# Mutating a nanobody against a Streptomyces helix-turn-helix protein

The target is a helix-turn-helix domain-containing protein from Streptomyces, or possibly one domain of it.

Target sequence: MEEQAFNTAVAGLIREARKRAGVTQVYLGRRAGLSRGSIANIEAGTQVPPLYRLALIALALNVQPAELLPPLQPDEAADLPARHAADVAAVWAQASKMRGDHGEG

The site combines a helical face near the N-terminus with a proline-rich loop and its flanks. The binder is a 117-residue nanobody, numbered sequentially rather than by an antibody scheme.

Starting nanobody: QVQLVESGGGLVQSGDSLRLSCTASGRTSSIRVMGWYRQAPGKRRELVADIYSPGVTLYADSVKGRFTISRDNTKDTVYLQMNSLKPEDTAVYYCNARGQSPAENYWGKGTQVTVSS

In silico complex, binder last:
């Protein structure tokens, strides 16, 4: 998963959790020790919250922090630096042999 | 623990639409994200779209604006609406479901989509 896609998913999960809680960005900011502007930027994906602030956001929204993080995408060789590609290709070939017609690693 | 069954694949012409379905069964309460991946002949399997609980979506750049992923929580079913299909969309489409743990990663057997000129 690319960093930008990860940050976009976090932003969306925070916004959806806030909407479900029925609270404003101002209220969430007050509870998390952030300005409304920071909450707006975080929900837009243009600002990344520090880990502790993510925990305070989760607390304010009555969810666990893990609910604000996307589950990782399956490991694919195309997402790794070239220096690791041979090792990943070997692992993928073995996994594909076990799965049969999913084929390519 | 989770089985995924895809349906809705087929042969269509360029510019047509197609709707894929994937129904999850088994211990589905652990699923955090469902999505679609595709693999064309001679290419790596690539992400098409993910839908996270609760309804946050991601798309591959190549399908943005043409494809829409949606979920029916009452049936543990995810859909992929594929509009303005191109020959480049020809692939086997796989349903994927993931839980919180990396070990909670499930694949369907895939459904063929073929787009002719």

Initially, CDR2 lies along the target helix, with binder Y52 bridging to the loop. Binder R32 and V33 meet target P71, while binder R98 follows target L72 to P74. Every effect here comes from comparing predicted complexes, so both structures and outcomes are computed rather than measured.

## 1. Y52→V + N96→I

Per the model, binding after Y52→V + N96→I falls far below that of the starting design. Binder Y52 had rested against target A9, P70 and P71, while binder N96 only grazed target P74. The mutant cannot be placed reliably. Valine may be too short to span helix and loop, though either mutation could be responsible.

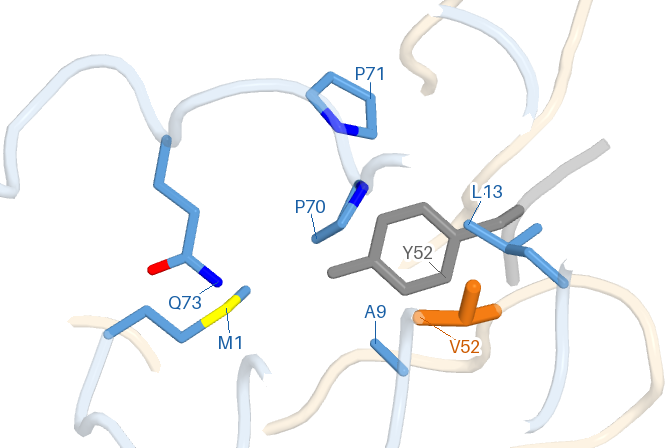
Y52→V near target A9, L13, P70 and P71, with the old side chain gray, the new one orange and target residues blue. Only one of the repeated predictions is pictured each time, with dashes for its possible hydrogen bonds; some don't hold up in repeat predictions, and the text doesn't count them.

## 2. Y52→F + R98→P

Y52→F + R98→P greatly weakens predicted binding, leaving no credible pose. Phenylalanine keeps the ring and loses only the hydroxyl. Proline removes an arginine that hydrogen-bonded to the target L72 backbone, and it constrains CDR3. I suspect the proline more, but the pair cannot settle that.

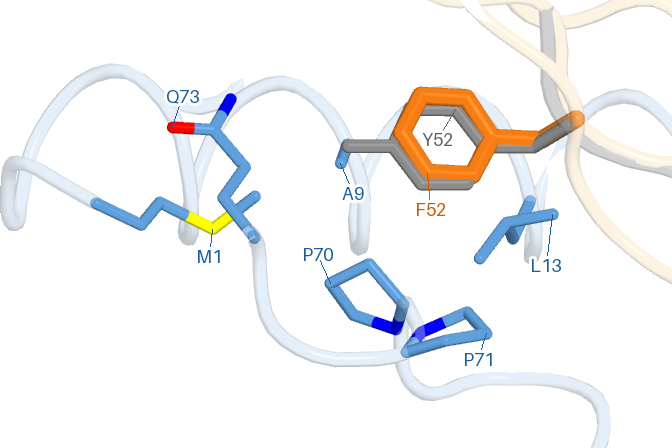
Y52→F laid onto the earlier pose, near target A9, P70 and P71.

## 3. R98→I

The binder bearing R98→I badly underperforms the working design in the prediction. Isoleucine is hydrophobic enough to pack but cannot donate arginine's hydrogen bond to target L72. With no dependable pose remaining, the position appears to need reach and a polar tip.

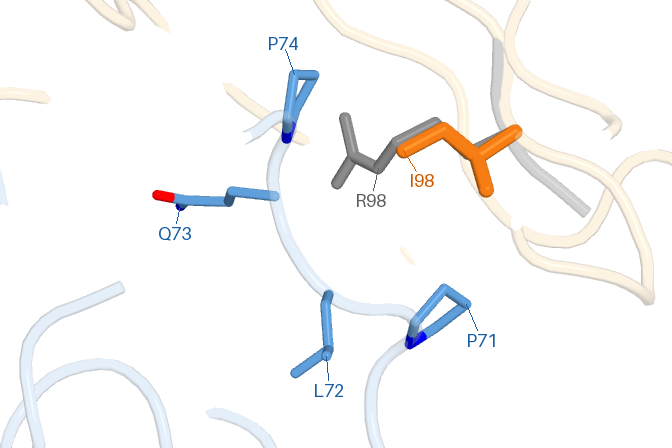
R98→I laid onto the earlier pose, beside target P71 to P74.

## 4. R32→F + Q100→H

R32→F + Q100→H probably improves binding, according to the model, and this mutant becomes the working design. Binder R32 had hydrogen-bonded to the backbone of target A66 and L69. H100 now takes that job, where glutamine merely brushed A66, and F32 lies against target L13, E67 and P71.

The pose shifts: binder Y52 reaches target L13 and the binder P54 backbone bonds to target R20, although binder R98 stops packing against target L72. The pair seems to add nonpolar contact while preserving the backbone bonds.

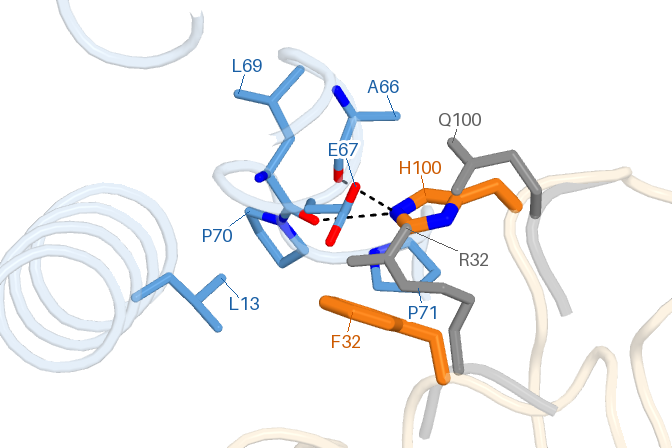
R32→F + Q100→H among target L13, A66, E67, L69 and P71.

## 5. V33→F

Modelled binding after V33→F drops steeply relative to the working design. The valine sat directly against target P71, and the mutant finds no convincing placement. There is probably no room here for an aromatic ring.

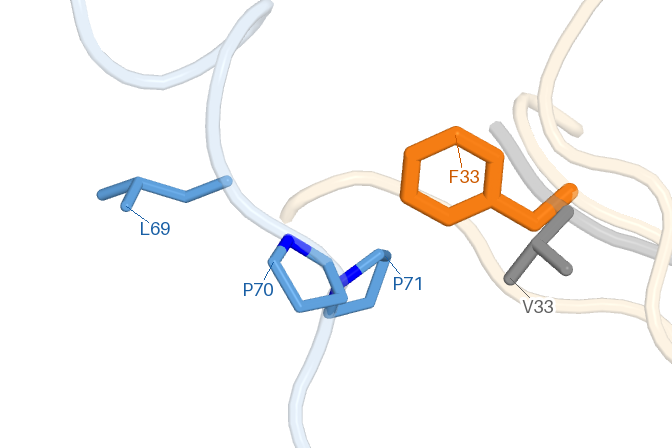
V33→F laid onto the earlier pose, beside target L69, P70 and P71.

## 6. F32→Y + H100→N

F32→Y + H100→N sharply weakens computed binding, and the pose becomes uncertain. Tyrosine may bury a hydroxyl where F32 met target L13 and P71. Asparagine may fall short of the A66 and L69 backbone that histidine reached. Either could account for the loss.

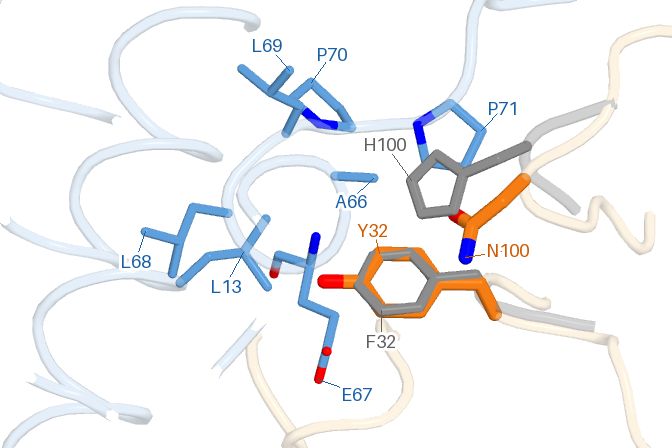
F32→Y + H100→N laid onto the earlier pose, near target L13, A66, L69 and P71.

## 7. F32→R + N105→P

The binder bearing F32→R + N105→P is predicted to underperform the working design. R32 bonds to the backbone of target E67 and L69, and P105 packs against target P74, which asparagine only skimmed. However, binder positions 32, 52 and 54 all lose target L13, and the bond to target R20 goes too. New contacts, including those with target L72 and W92, apparently fail to compensate.

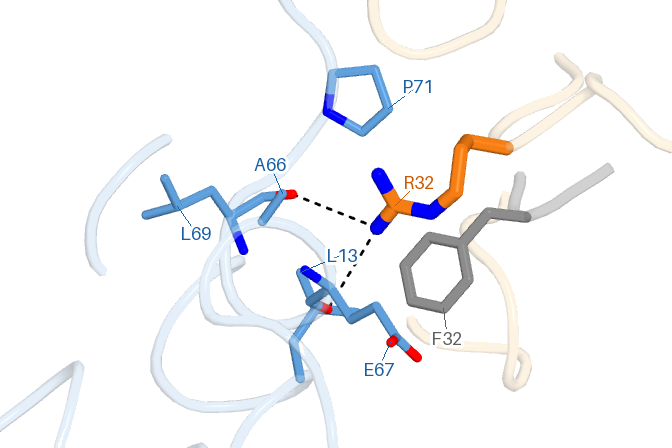
F32→R beside target L13, E67, L69 and P71.

## 8. P102→I

P102→I is expected to improve binding and is carried forward. The CDR3 proline had no consistent partner, whereas isoleucine sits against target P74. The pose shifts, and binder N105 gains a hydrogen bond to target Q73. An aliphatic side chain suits the nonpolar ring of P74, and removing the binder's proline may also let CDR3 settle differently.

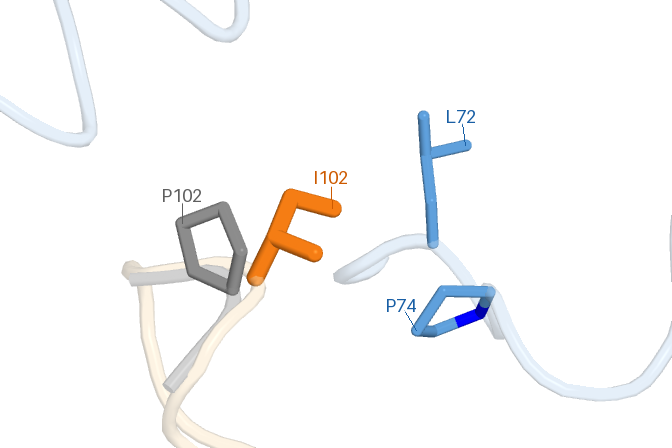
P102→I near target L72 and P74, with the old binder laid onto the new pose.

## 9. V33→A

Per the model, binding after V33→A moves downward from the working design. Alanine still contacts target P71, but binder P54 loses both target L13 and its backbone bond to target R20. Valine's bulk may help seat the neighbouring CDR2 against the helix.

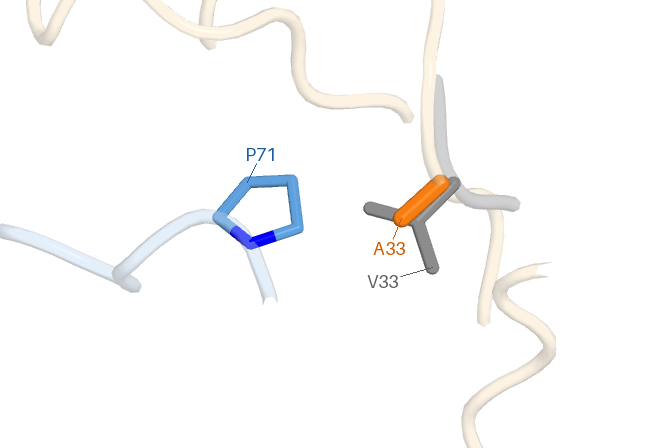
V33→A beside target P71.

## 10. Y52→L + P54→E

Y52→L + P54→E severely weakens predicted binding, and no reliable complex emerges. Binder Y52 had covered target A9, L13, P70 and P71, with binder P54 also on L13. Leucine offers less surface, and glutamate brings charge to a nonpolar patch, so both are plausible causes.

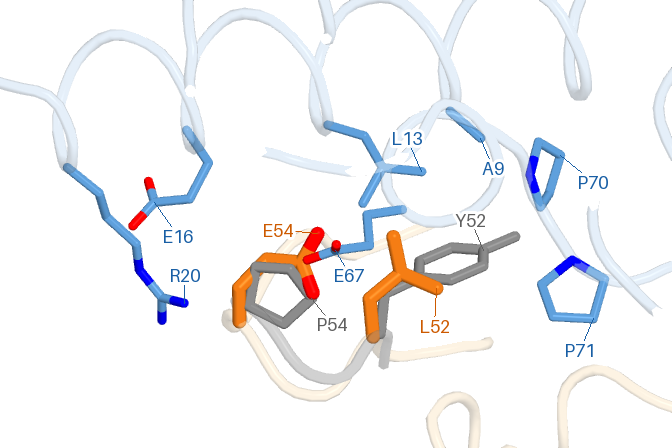
Y52→L + P54→E laid onto the earlier pose, near target A9, L13, E16, R20 and P71.

## 11. S53→K + G99→A

The binder bearing S53→K + G99→A outperforms the working design in the model and replaces it. Position 53 has no stable target contact before or after, and position 99 stays at the fringe of target P71. Framework Y37 gains a hydrogen bond to target Q73. The effect may be indirect, since the mutated residues' own contacts do not explain it.

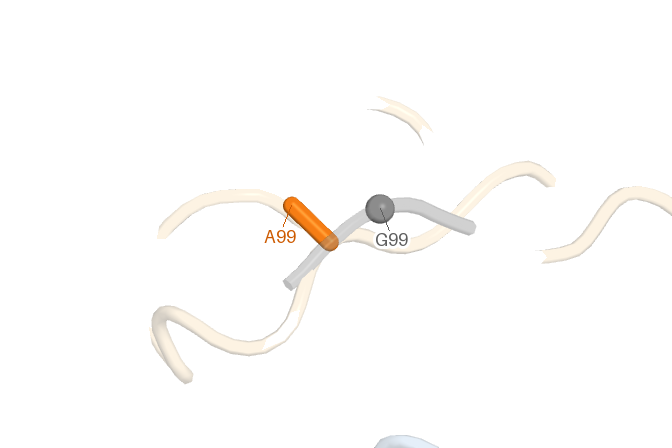
G99→A, with no target residue close enough to draw.

## 12. A99→G + S101→N

A99→G + S101→N probably makes no difference to modelled binding, so the working design stands. Position 99 still just skims target P71, and position 101 remains unengaged. Binder Y37 loses target Q73 and binder L58 loses target A5 at no evident cost, suggesting that neither these contacts nor A99 is essential.

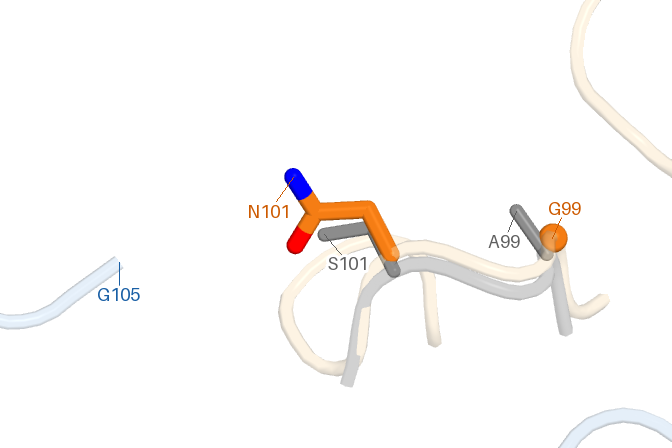
A99→G + S101→N with target G105.

## 13. V33→A + S101→N

Computed binding after V33→A + S101→N falls far below the working design, with no trustworthy pose. Binder S101 had no regular partner, so trimming the valine against target P71 is the likelier cause.

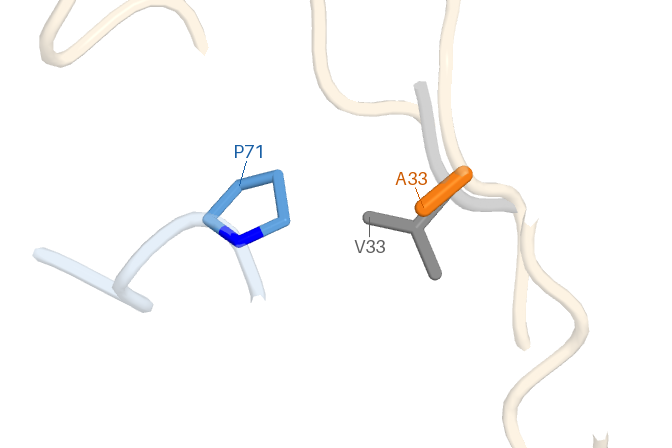
V33→A laid onto the earlier pose, beside target P71.

## 14. V33→A

V33→A alone greatly weakens predicted binding. Shortening this contact with target P71 is enough to unsettle the pose without S101→N. The penalty exceeds that in mutant 9, before K53 and A99 were present, so its size seems to depend on the surrounding sequence.

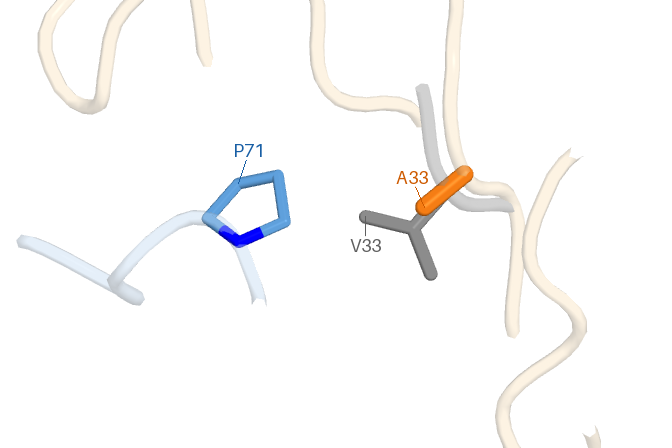
The single mutation V33→A laid onto the earlier pose, next to target P71.

## 15. V33→A + A103→L

The binder bearing V33→A + A103→L fares far worse than the working design in the prediction, and cannot be positioned with confidence. Binder A103 had no lasting contact, and enlarging it evidently does not make up for losing valine at target P71.

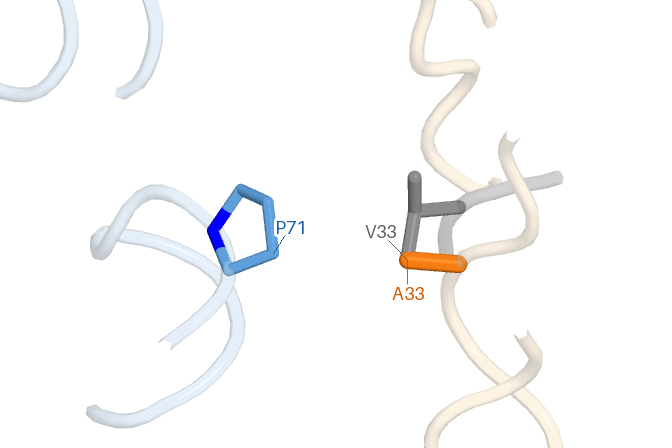
V33→A with target P71.

## 16. S101→N + A103→L

S101→N + A103→L is expected to make no real difference to binding and is not kept. Neither CDR3 position holds a target contact before or after, which probably explains the tolerance.

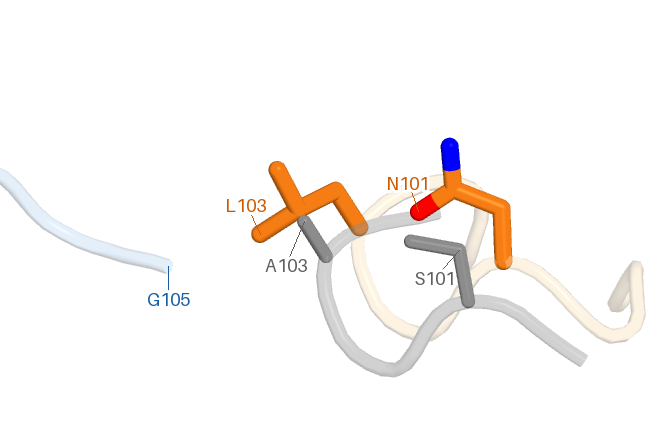
S101→N + A103→L with target G105.

## 17. Y52→V + R98→K

Per the model, binding after Y52→V + R98→K moves sharply downward, and the pose is unresolved. Valine removes the ring between the target's helix and loop. Lysine keeps the charge but lacks the forked guanidinium of R98, which by now bonds to the backbone of target P71 and L72. Their separate costs are unknown.

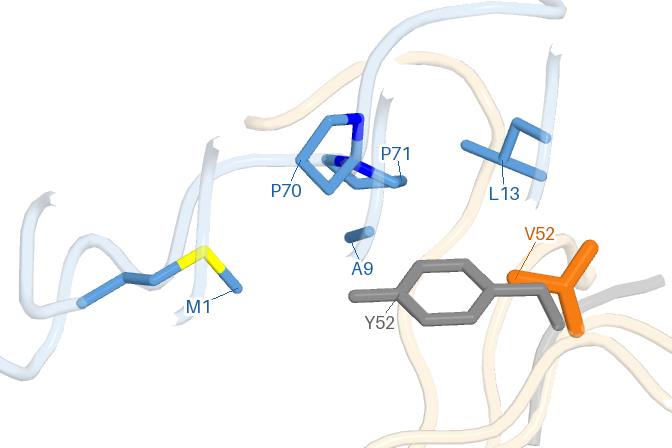
Y52→V laid onto the earlier pose, near target A9, L13, P70 and P71.

## 18. A103→L

A103→L has essentially no effect on predicted binding, and the working design is unchanged. Neither alanine nor leucine engages the target consistently, in agreement with mutant 16.

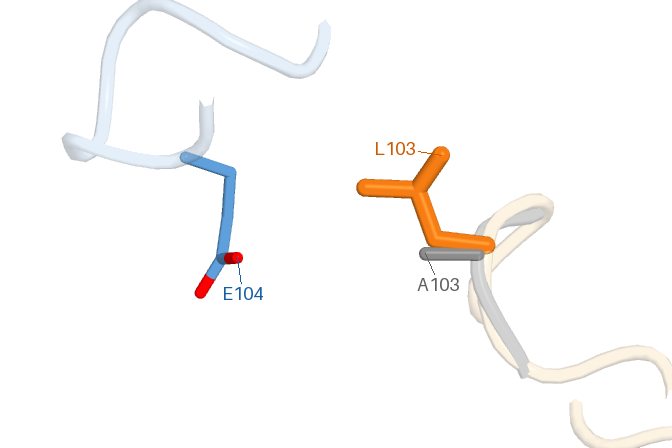
A103→L near target E104, with the old binder laid onto the new pose.

## The final design and what the target wants

The best design is mutant 11, carrying R32→F + S53→K + G99→A + Q100→H + P102→I. Its predicted binding is far better than the start's, although the modelled interface is only moderately confident.

Final nanobody: QVQLVESGGGLVQSGDSLRLSCTASGRTSSIFVMGWYRQAPGKRRELVADIYKPGVTLYADSVKGRFTISRDNTKDTVYLQMNSLKPEDTAVYYCNARAHSIAENYWGKGTQVTVSS

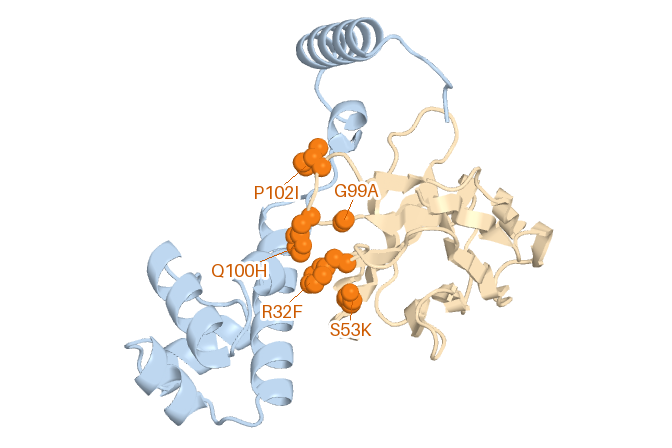
The final complex, with the target pale blue, the binder pale orange and side chains that differ from the start as orange spheres.

The predictions favor nonpolar cover over target L13 and P71, supplied by binder F32, V33 and Y52, with P54 alongside. Position 33 has the clearest size preference, since valine beats both alanine and phenylalanine. Every mutant lacking Y52 does far worse, though each carries a second mutation. Isoleucine at 102 extends the cover to target L72 and P74.

They also favor hydrogen bonds to the target's backbone: binder R98 to P71 and L72, and binder H100, introduced together with F32, to A66 and L69. Binder positions 101 and 103 tolerate the substitutions tried, while K53 and A99 help as a pair for unclear reasons.

On this computed evidence, avoid resizing V33 or making position 98 nonpolar, and be wary of shrinking Y52 or adding polarity beside target L13.